Client: Which surface of my target, a bacterial DUF309 domain-containing protein, does this minibinder cover?

The target: MQPLKPHQTVLWQQGLYCFNQGAYFEAHEIFEELWRSLPPPQKTSLQGLIQVAVACVHLHRQNERGARSLFKKAAQNLSTGPLPSGNQAALLKQIEAWLNWLEQSPDKRSEAPNWPSLAP

The starting binder: MVEEILERAYRKVRKKSEEEYQKHIKKYPTKEEAHEHAREFEKKLKKIVEDVKKEALEEAKRKGLNAEKPADDAMMIINLDFLFPFYNRIDQ

In silico complex, binder last:
Amino acid sequence: MQPLKPHQTVLWQQGLYCFNQGAYFEAHEIFEELWRSLPPPQKTSLQGLIQVAVACVHLHRQNERGARSLFKKAAQNLSTGPLPSGNQAALLKQIEAWLNWLEQSPDKRSEAPNWPSLAP
Amino acid sequence: MVEEILERAYRKVRKKSEEEYQKHIKKYPTKEEAHEHAREFEKKLKKIVEDVKKEALEEAKRKGLNAEKPADDAMMIINLDFLFPFYNRIDQ
Repeated sequence: MQPLKPHQTVLWQQGLYCFNQGAYFEAHEIFEELWRSLPPPQKTSLQGLIQVAVACVHLHRQNERGARSLFKKAAQNLSTGPLPSGNQAALLKQIEAWLNWLEQSPDKRSEAPNWPSLAP
Repeated sequence: MVEEILERAYRKVRKKSEEEYQKHIKKYPTKEEAHEHAREFEKKLKKIVEDVKKEALEEAKRKGLNAEKPADDAMMIINLDFLFPFYNRIDQ
């Protein structure tokens, strides 16, 4: 990944802080601002992270259909290239865990997966 | 049904956003120009989405239906469904 400019680094750090605190709506807004200034393929992988954040907003609103749709798109986009930092492979595993959980019938579901985060 | 109202709303946003895209690329025919003025398209898309949501909620209300939550849910996704393709098309 090409290095971020200073203002892009600030946006990434602010968005990541919000994302890892579960403030997913706020994280997506900050990530969109960063995303507008990024070239492909970084733009596409960040699009995937935005989709994770919005999927989580939908989970909080009990919209599983919306969340599942966004997680599917996010997994595809996150596979295109690296994010600026963080353990992206672990994030993809969390997304797949959520997709598997959402596919189970409600009476057969295990405990819900941990909320997505982008660990160091 | 609320679902039919929102499906029509989604198609209307798709139609209006495509019309605005065609206007945008005619006004700004190079990729550099389209990118420099991309926020203009974003503002128009936001206006389209808000206007169409208002129309859908008024239709639902006239039919005795409550569409507030499903419309809010739909609008939170719509920006992604139309904004990302806009940028993908001008970013090539």

Consultant: A mostly helical face, where Trp35, Ile50 and Val54 offer nonpolar surface among charged residues such as Glu33, Arg36, Arg61 and Lys73. The binder's third helix makes most of the contacts. All structures and outcomes here are model predictions, untested by experiment.

Client: What does Ala38Gly/Leu83Phe do to the binder?

Consultant: Ala38, in helix 2, has no lasting contact; Leu83, in helix 3, rests on target Trp35. Predicted binding is greatly improved, making this the best design so far. Gly38 stays clear, while Phe83 spans target Glu32, Trp35 and Arg36, and binder Glu3 gains a salt bridge to target Arg65. The broader ring plausibly helps, though the mutations aren't separated.

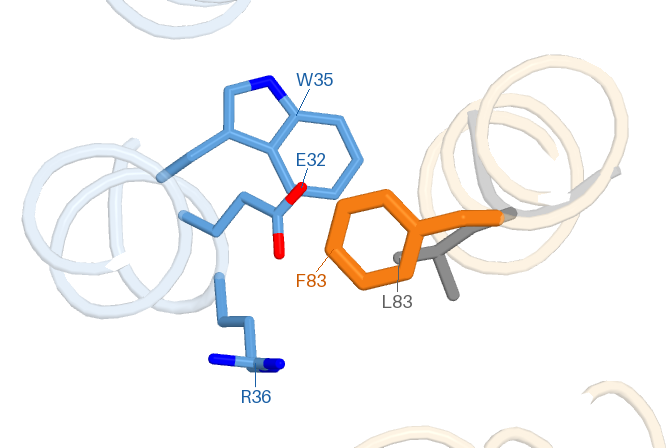
Leu83Phe beside target Glu32, Trp35 and Arg36, with the old side chain gray, the new one orange and target residues blue. Only one of the repeated predictions is pictured each time, with dashes for its possible hydrogen bonds; the text follows the consensus of the predictions, so the two can differ.

Client: Building on that, what about Asp73Asn/Phe83Glu?

Consultant: Asp73, in helix 3, pairs with target Arg61 and touches His58 and Asn63; Phe83 covers the Trp35 patch. This mutant is a far poorer predicted binder. Asn73 reduces the salt bridge to a hydrogen bond. Glu83 pairs with Arg36 but leaves Trp35 and probably repels Glu32.

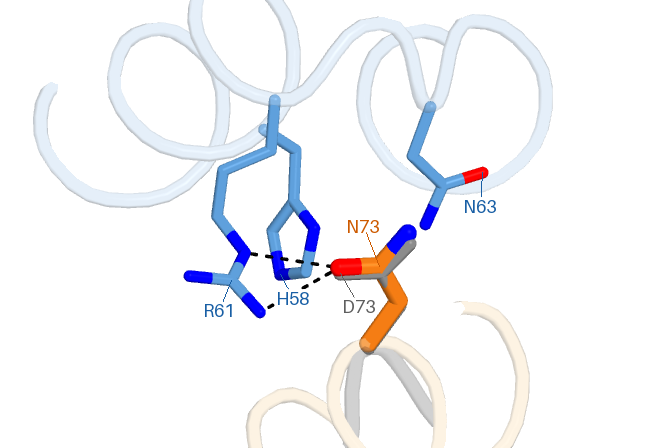
Asp73Asn with target His58, Arg61 and Asn63.

Client: And Glu3Met/Ile77Tyr?

Consultant: Glu3, in helix 1, pairs with target Arg65, and Ile77 nestles against target His58, Gly66 and Leu70. The pair is computed to be strongly unfavorable, with no reliable placement of the binder. Methionine cannot form the salt bridge, and tyrosine may be too bulky.

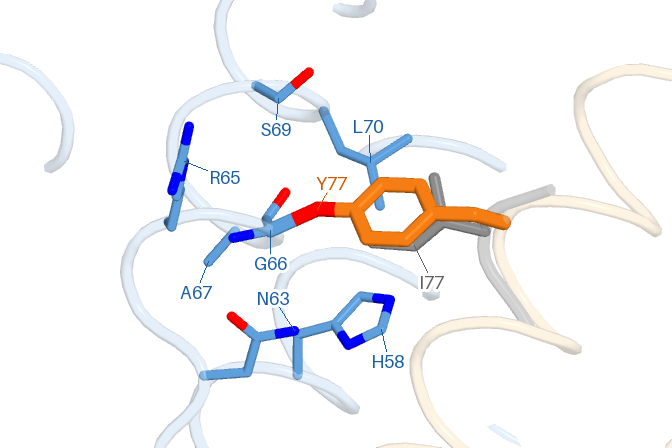
Ile77Tyr near target His58, Gly66 and Leu70.

Client: How does Glu3Lys/Asp72Glu/Ile77Val fare?

Consultant: It alters those same two sites, plus Asp72, which grazes target Arg61. It is far inferior by the score. Lys3 loses target Arg65, Glu72 still only grazes, and Val77 keeps just His58. Charge reversal and thinner packing could both contribute.

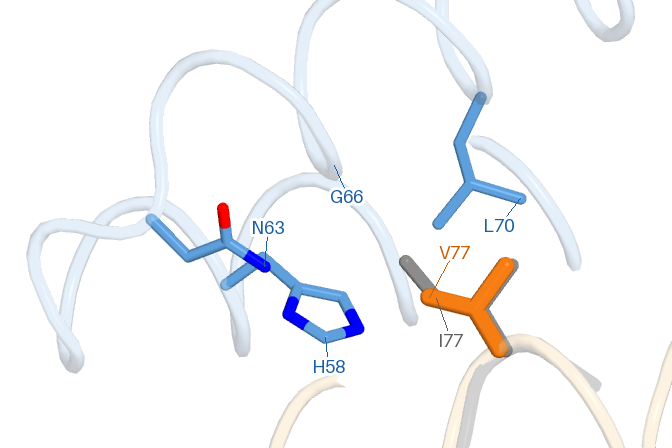
Ile77Val with target His58, Gly66 and Leu70.

Client: What about Arg39Leu/Leu80Gln/Phe83Met?

Consultant: Arg39, in helix 2, pairs with target Glu33 and lies against the like-charged Arg36. Leu80 sits on target Val54, and Phe83 on the Trp35 patch. Predicted binding is sharply reduced. Leu39 loses the salt bridge, Gln80 hardly reaches its neighbors, and Met83 gives up Arg36, so the cost may be shared.

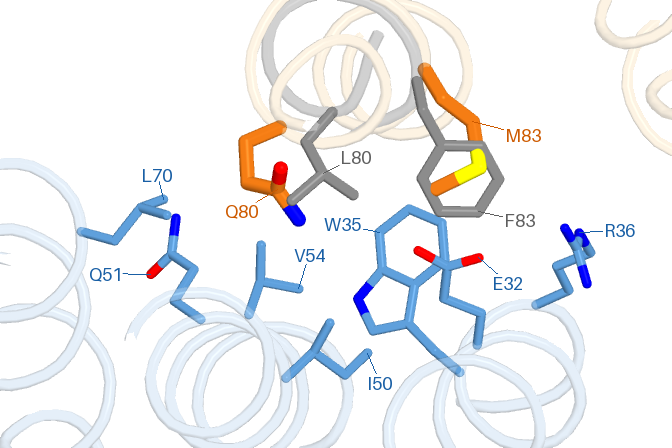
Leu80Gln/Phe83Met near target Glu32, Trp35, Arg36 and Val54.

Client: And Ile77Asn/Leu80Met?

Consultant: Both supply nonpolar contact, Ile77 to target His58, Gly66 and Leu70, and Leu80 to Val54. This mutant is much less likely to bind, by the model. Asn77 hydrogen-bonds to His58 but leaves Gly66, while Met80 keeps Val54 and adds Leu70. Placing a polar amide in a greasy spot may be costly.

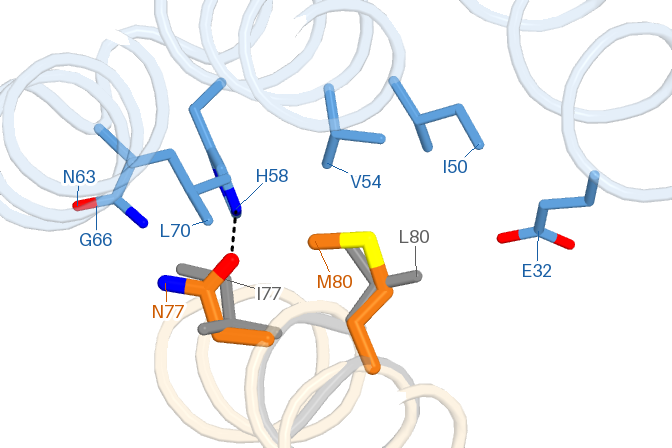
Ile77Asn/Leu80Met with target Val54, His58, Gly66 and Leu70.

Client: What happens with Arg39Glu/Asp73Gln/Asn88Trp?

Consultant: Arg39 and Asp73 pair with target Glu33 and Arg61; Asn88 touches target Trp35 and hydrogen-bonds to Gln47. The combination is computed to be highly unfavorable, and its binding position is uncertain. It removes both charge pairs, and Glu39 might repel Glu33.

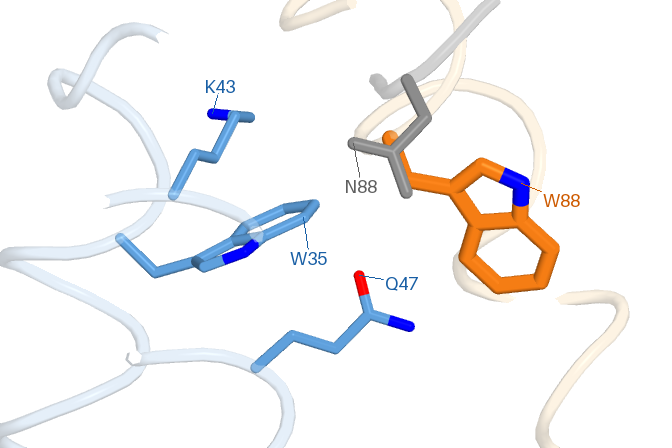
Asn88Trp, overlaid on the earlier design's pose, near target Trp35, Lys43 and Gln47.

Client: And Arg39Lys/Asp73Ala/Met76Phe?

Consultant: Besides those two salt-bridging residues, this changes Met76, which lies against target His58 and Arg61. It is a much poorer predicted binder. Lys39 retains Glu33, and Phe76 reaches target Phe25, Val54 and His58. Ala73, however, keeps only Asn63, and binder Lys69 loses its hydrogen bond to Arg61's backbone. Releasing Arg61 is a plausible cause.

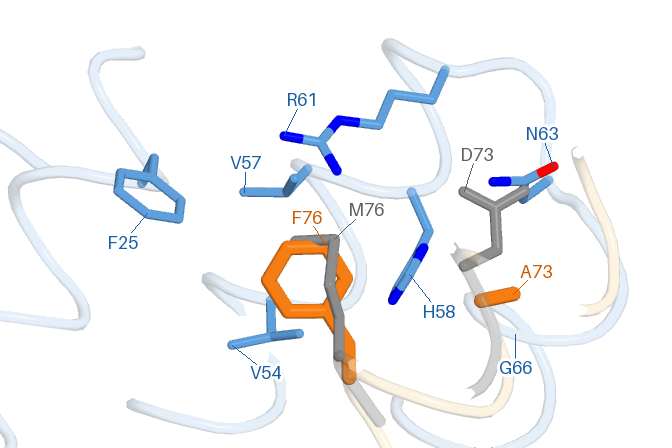
Met76Phe/Asp73Ala with target Phe25, Val54, His58, Arg61 and Asn63.

Client: How about Glu3Asp/Phe83Asp/Asp91Met?

Consultant: Glu3 and Asp91 pair with target Arg65 and Lys43, while Phe83 covers Trp35. Predicted binding is greatly reduced, and no dependable complex emerges. Asp83 would put a negative charge near target Glu32 in place of a ring, and Met91 cannot form a salt bridge.

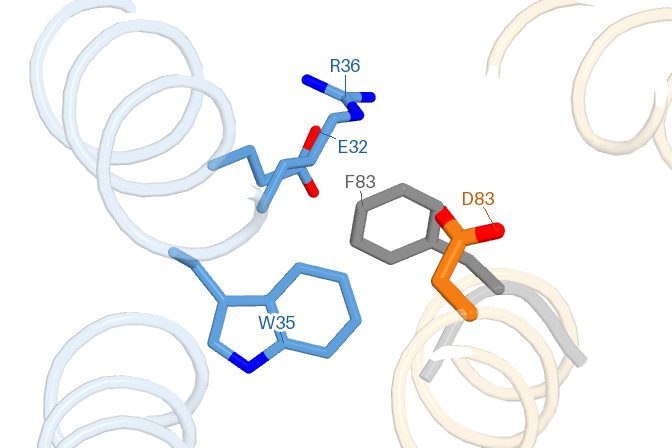
Phe83Asp near target Glu32, Trp35 and Arg36.

Client: And Ile77Lys/Asp81Pro/Tyr87Phe?

Consultant: Ile77 lies by target Leu70, Asp81 pairs with target Lys73, and Tyr87 leans on Trp35 and Arg36. The mutant is far inferior by the score, without a trustworthy docking position. Lysine brings charge to a nonpolar site, and proline may distort helix 3.

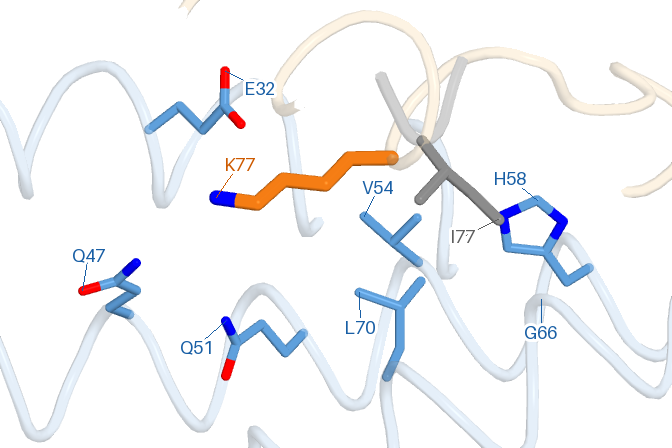
Ile77Lys near target His58, Gly66 and Leu70.

Client: What does Glu3Asp/Met76Phe/Pro85Glu do?

Consultant: Glu3 pairs with target Arg65, Met76 touches His58 and Arg61, and Pro85 has no stable contact. This mutant is a better predicted binder and becomes the best design so far. Asp3 keeps the salt bridge, and Phe76 meets target Phe25, His28, Val54 and His58, this time with binder Asp73 intact. Glu85 stays off the target, but replacing proline may steady the helix. No single mutation can be credited.

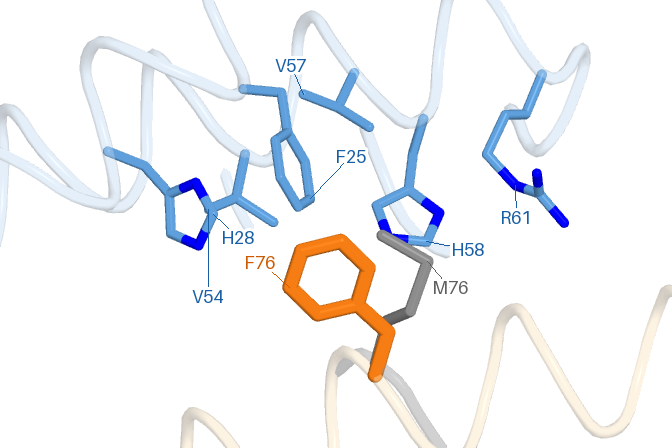
Met76Phe with target Phe25, His28, Val54 and His58.

Client: From that design, what about Glu42Asn/Phe83His?

Consultant: Glu42, in helix 2, pairs with target Arg36, which Phe83 also covers along with Glu32 and Trp35. Predicted binding is steeply reduced. Asn42 loses contact, and His83 merely skims the patch, suggesting that a smaller, polar ring is a poor substitute.

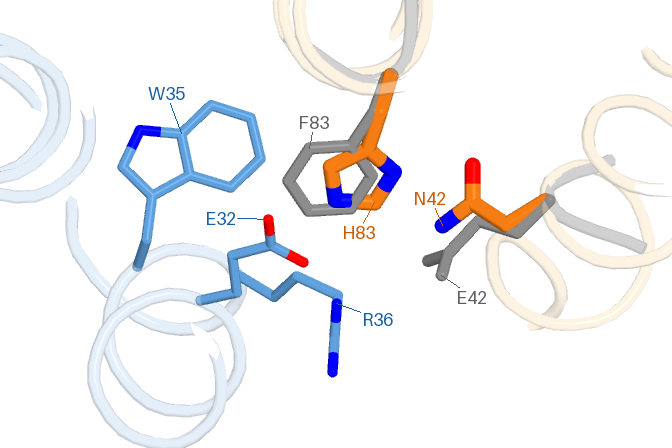
Phe83His/Glu42Asn with target Glu32, Trp35 and Arg36.

Client: And Glu42Trp/Phe84Leu?

Consultant: Glu42 holds target Arg36, and Phe84 sits among target Trp35, Gln47, Ile50 and Gln51. By the model, this mutant is far less likely to bind, and its placement is unresolved. Tryptophan forfeits the charge pair, and leucine may underfill the pocket.

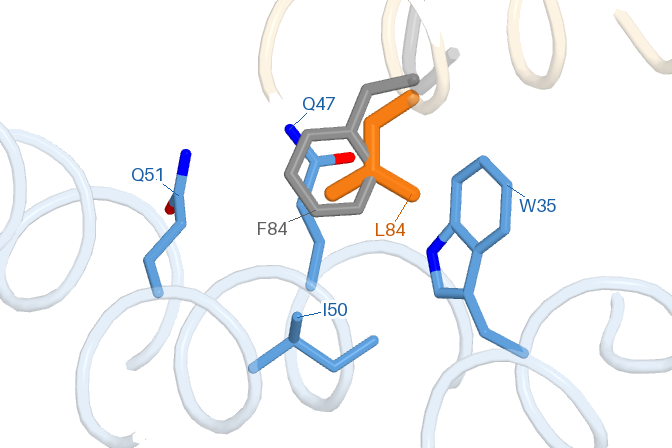
Phe84Leu, overlaid on the earlier design's pose, among target Trp35, Gln47, Ile50 and Gln51.

Client: How does Phe84Tyr/Asp91Glu compare?

Consultant: Phe84 occupies that pocket, and Asp91 pairs with target Lys43. Though conservative, the changes are computed to be very unfavorable. Tyr84 loses Ile50, perhaps because its hydroxyl fits poorly there, and Glu91 abandons Lys43, just brushing target Pro40.

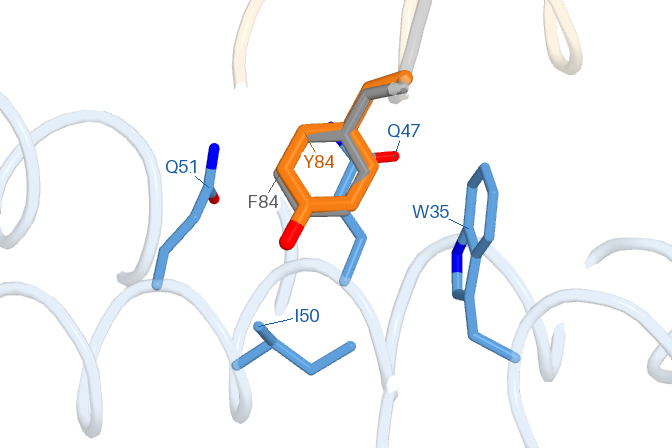
Phe84Tyr with target Trp35, Gln47, Ile50 and Gln51.

Client: What about Asp3Leu/Arg39Gln/Asp73Gln?

Consultant: These residues form salt bridges with target Arg65, Glu33 and Arg61, respectively. The mutant is inferior by the score. Leu3 rests on Arg65, Gln39 only grazes Arg36, and Gln73 hydrogen-bonds to Arg61's backbone while keeping His58 and Asn63. Neutral contacts apparently fall short of the charge pairs.

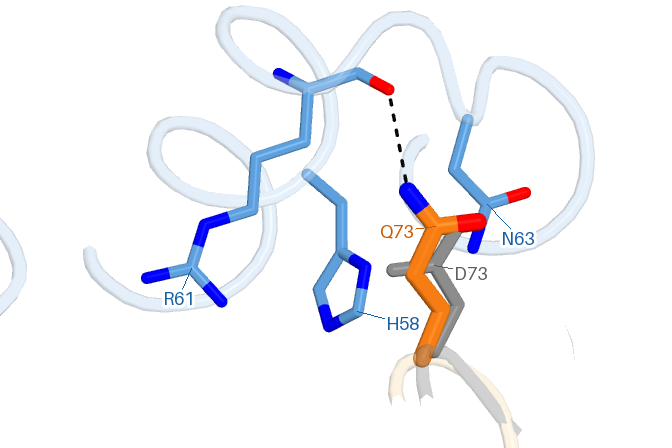
Asp73Gln with target His58, Arg61 and Asn63.

Client: And Phe83Tyr/Phe84Ser?

Consultant: Both rings touch target Trp35, with Phe83 also covering Glu32 and Arg36, and Phe84 reaching Gln47, Ile50 and Gln51. Predicted binding is heavily reduced. Tyr83 hydrogen-bonds to Glu32 but loses Arg36, and Ser84 keeps only Trp35, probably leaving the pocket largely empty.

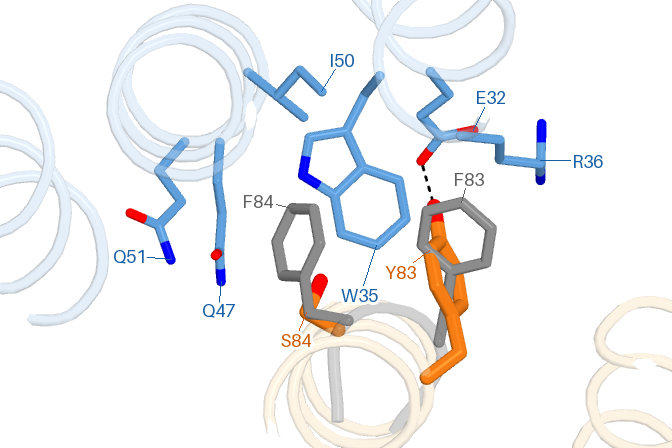
Phe83Tyr/Phe84Ser with target Glu32, Trp35, Arg36, Gln47, Ile50 and Gln51.

Client: Which design comes out best overall?

Consultant: The one carrying Glu3Asp/Ala38Gly/Met76Phe/Leu83Phe/Pro85Glu. It is a far better predicted binder than the start, with a confidently modelled interface.

Its sequence: MVDEILERAYRKVRKKSEEEYQKHIKKYPTKEEAHEHGREFEKKLKKIVEDVKKEALEEAKRKGLNAEKPADDAMFIINLDFFFEFYNRIDQ

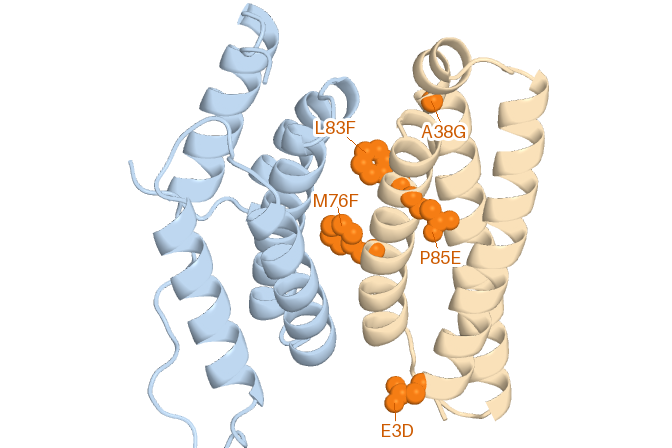
The final complex, target pale blue and binder pale orange, with side chains that differ from the start as orange spheres.

Client: So what does this target want from a binder?

Consultant: The predictions favor a nonpolar stripe along binder helix 3: Phe83 and Phe84 around target Trp35, Phe76 toward Phe25 and His28, Ile77 against His58, Gly66 and Leu70, and Leu80 on Val54.

Around it they favor complementary charges: acidic binder residues at 3, 42, 73, 81 and 91, facing target Arg65, Arg36, Arg61, Lys73 and Lys43, and a basic residue at 39, facing Glu33.

Since mutations came in groups, individual contributions remain inferences. Still, the predictions argue against neutralizing or reversing those charges, resizing Ile77, putting proline within helix 3, or trading the stripe's side chains for polar ones, even when that adds a hydrogen bond.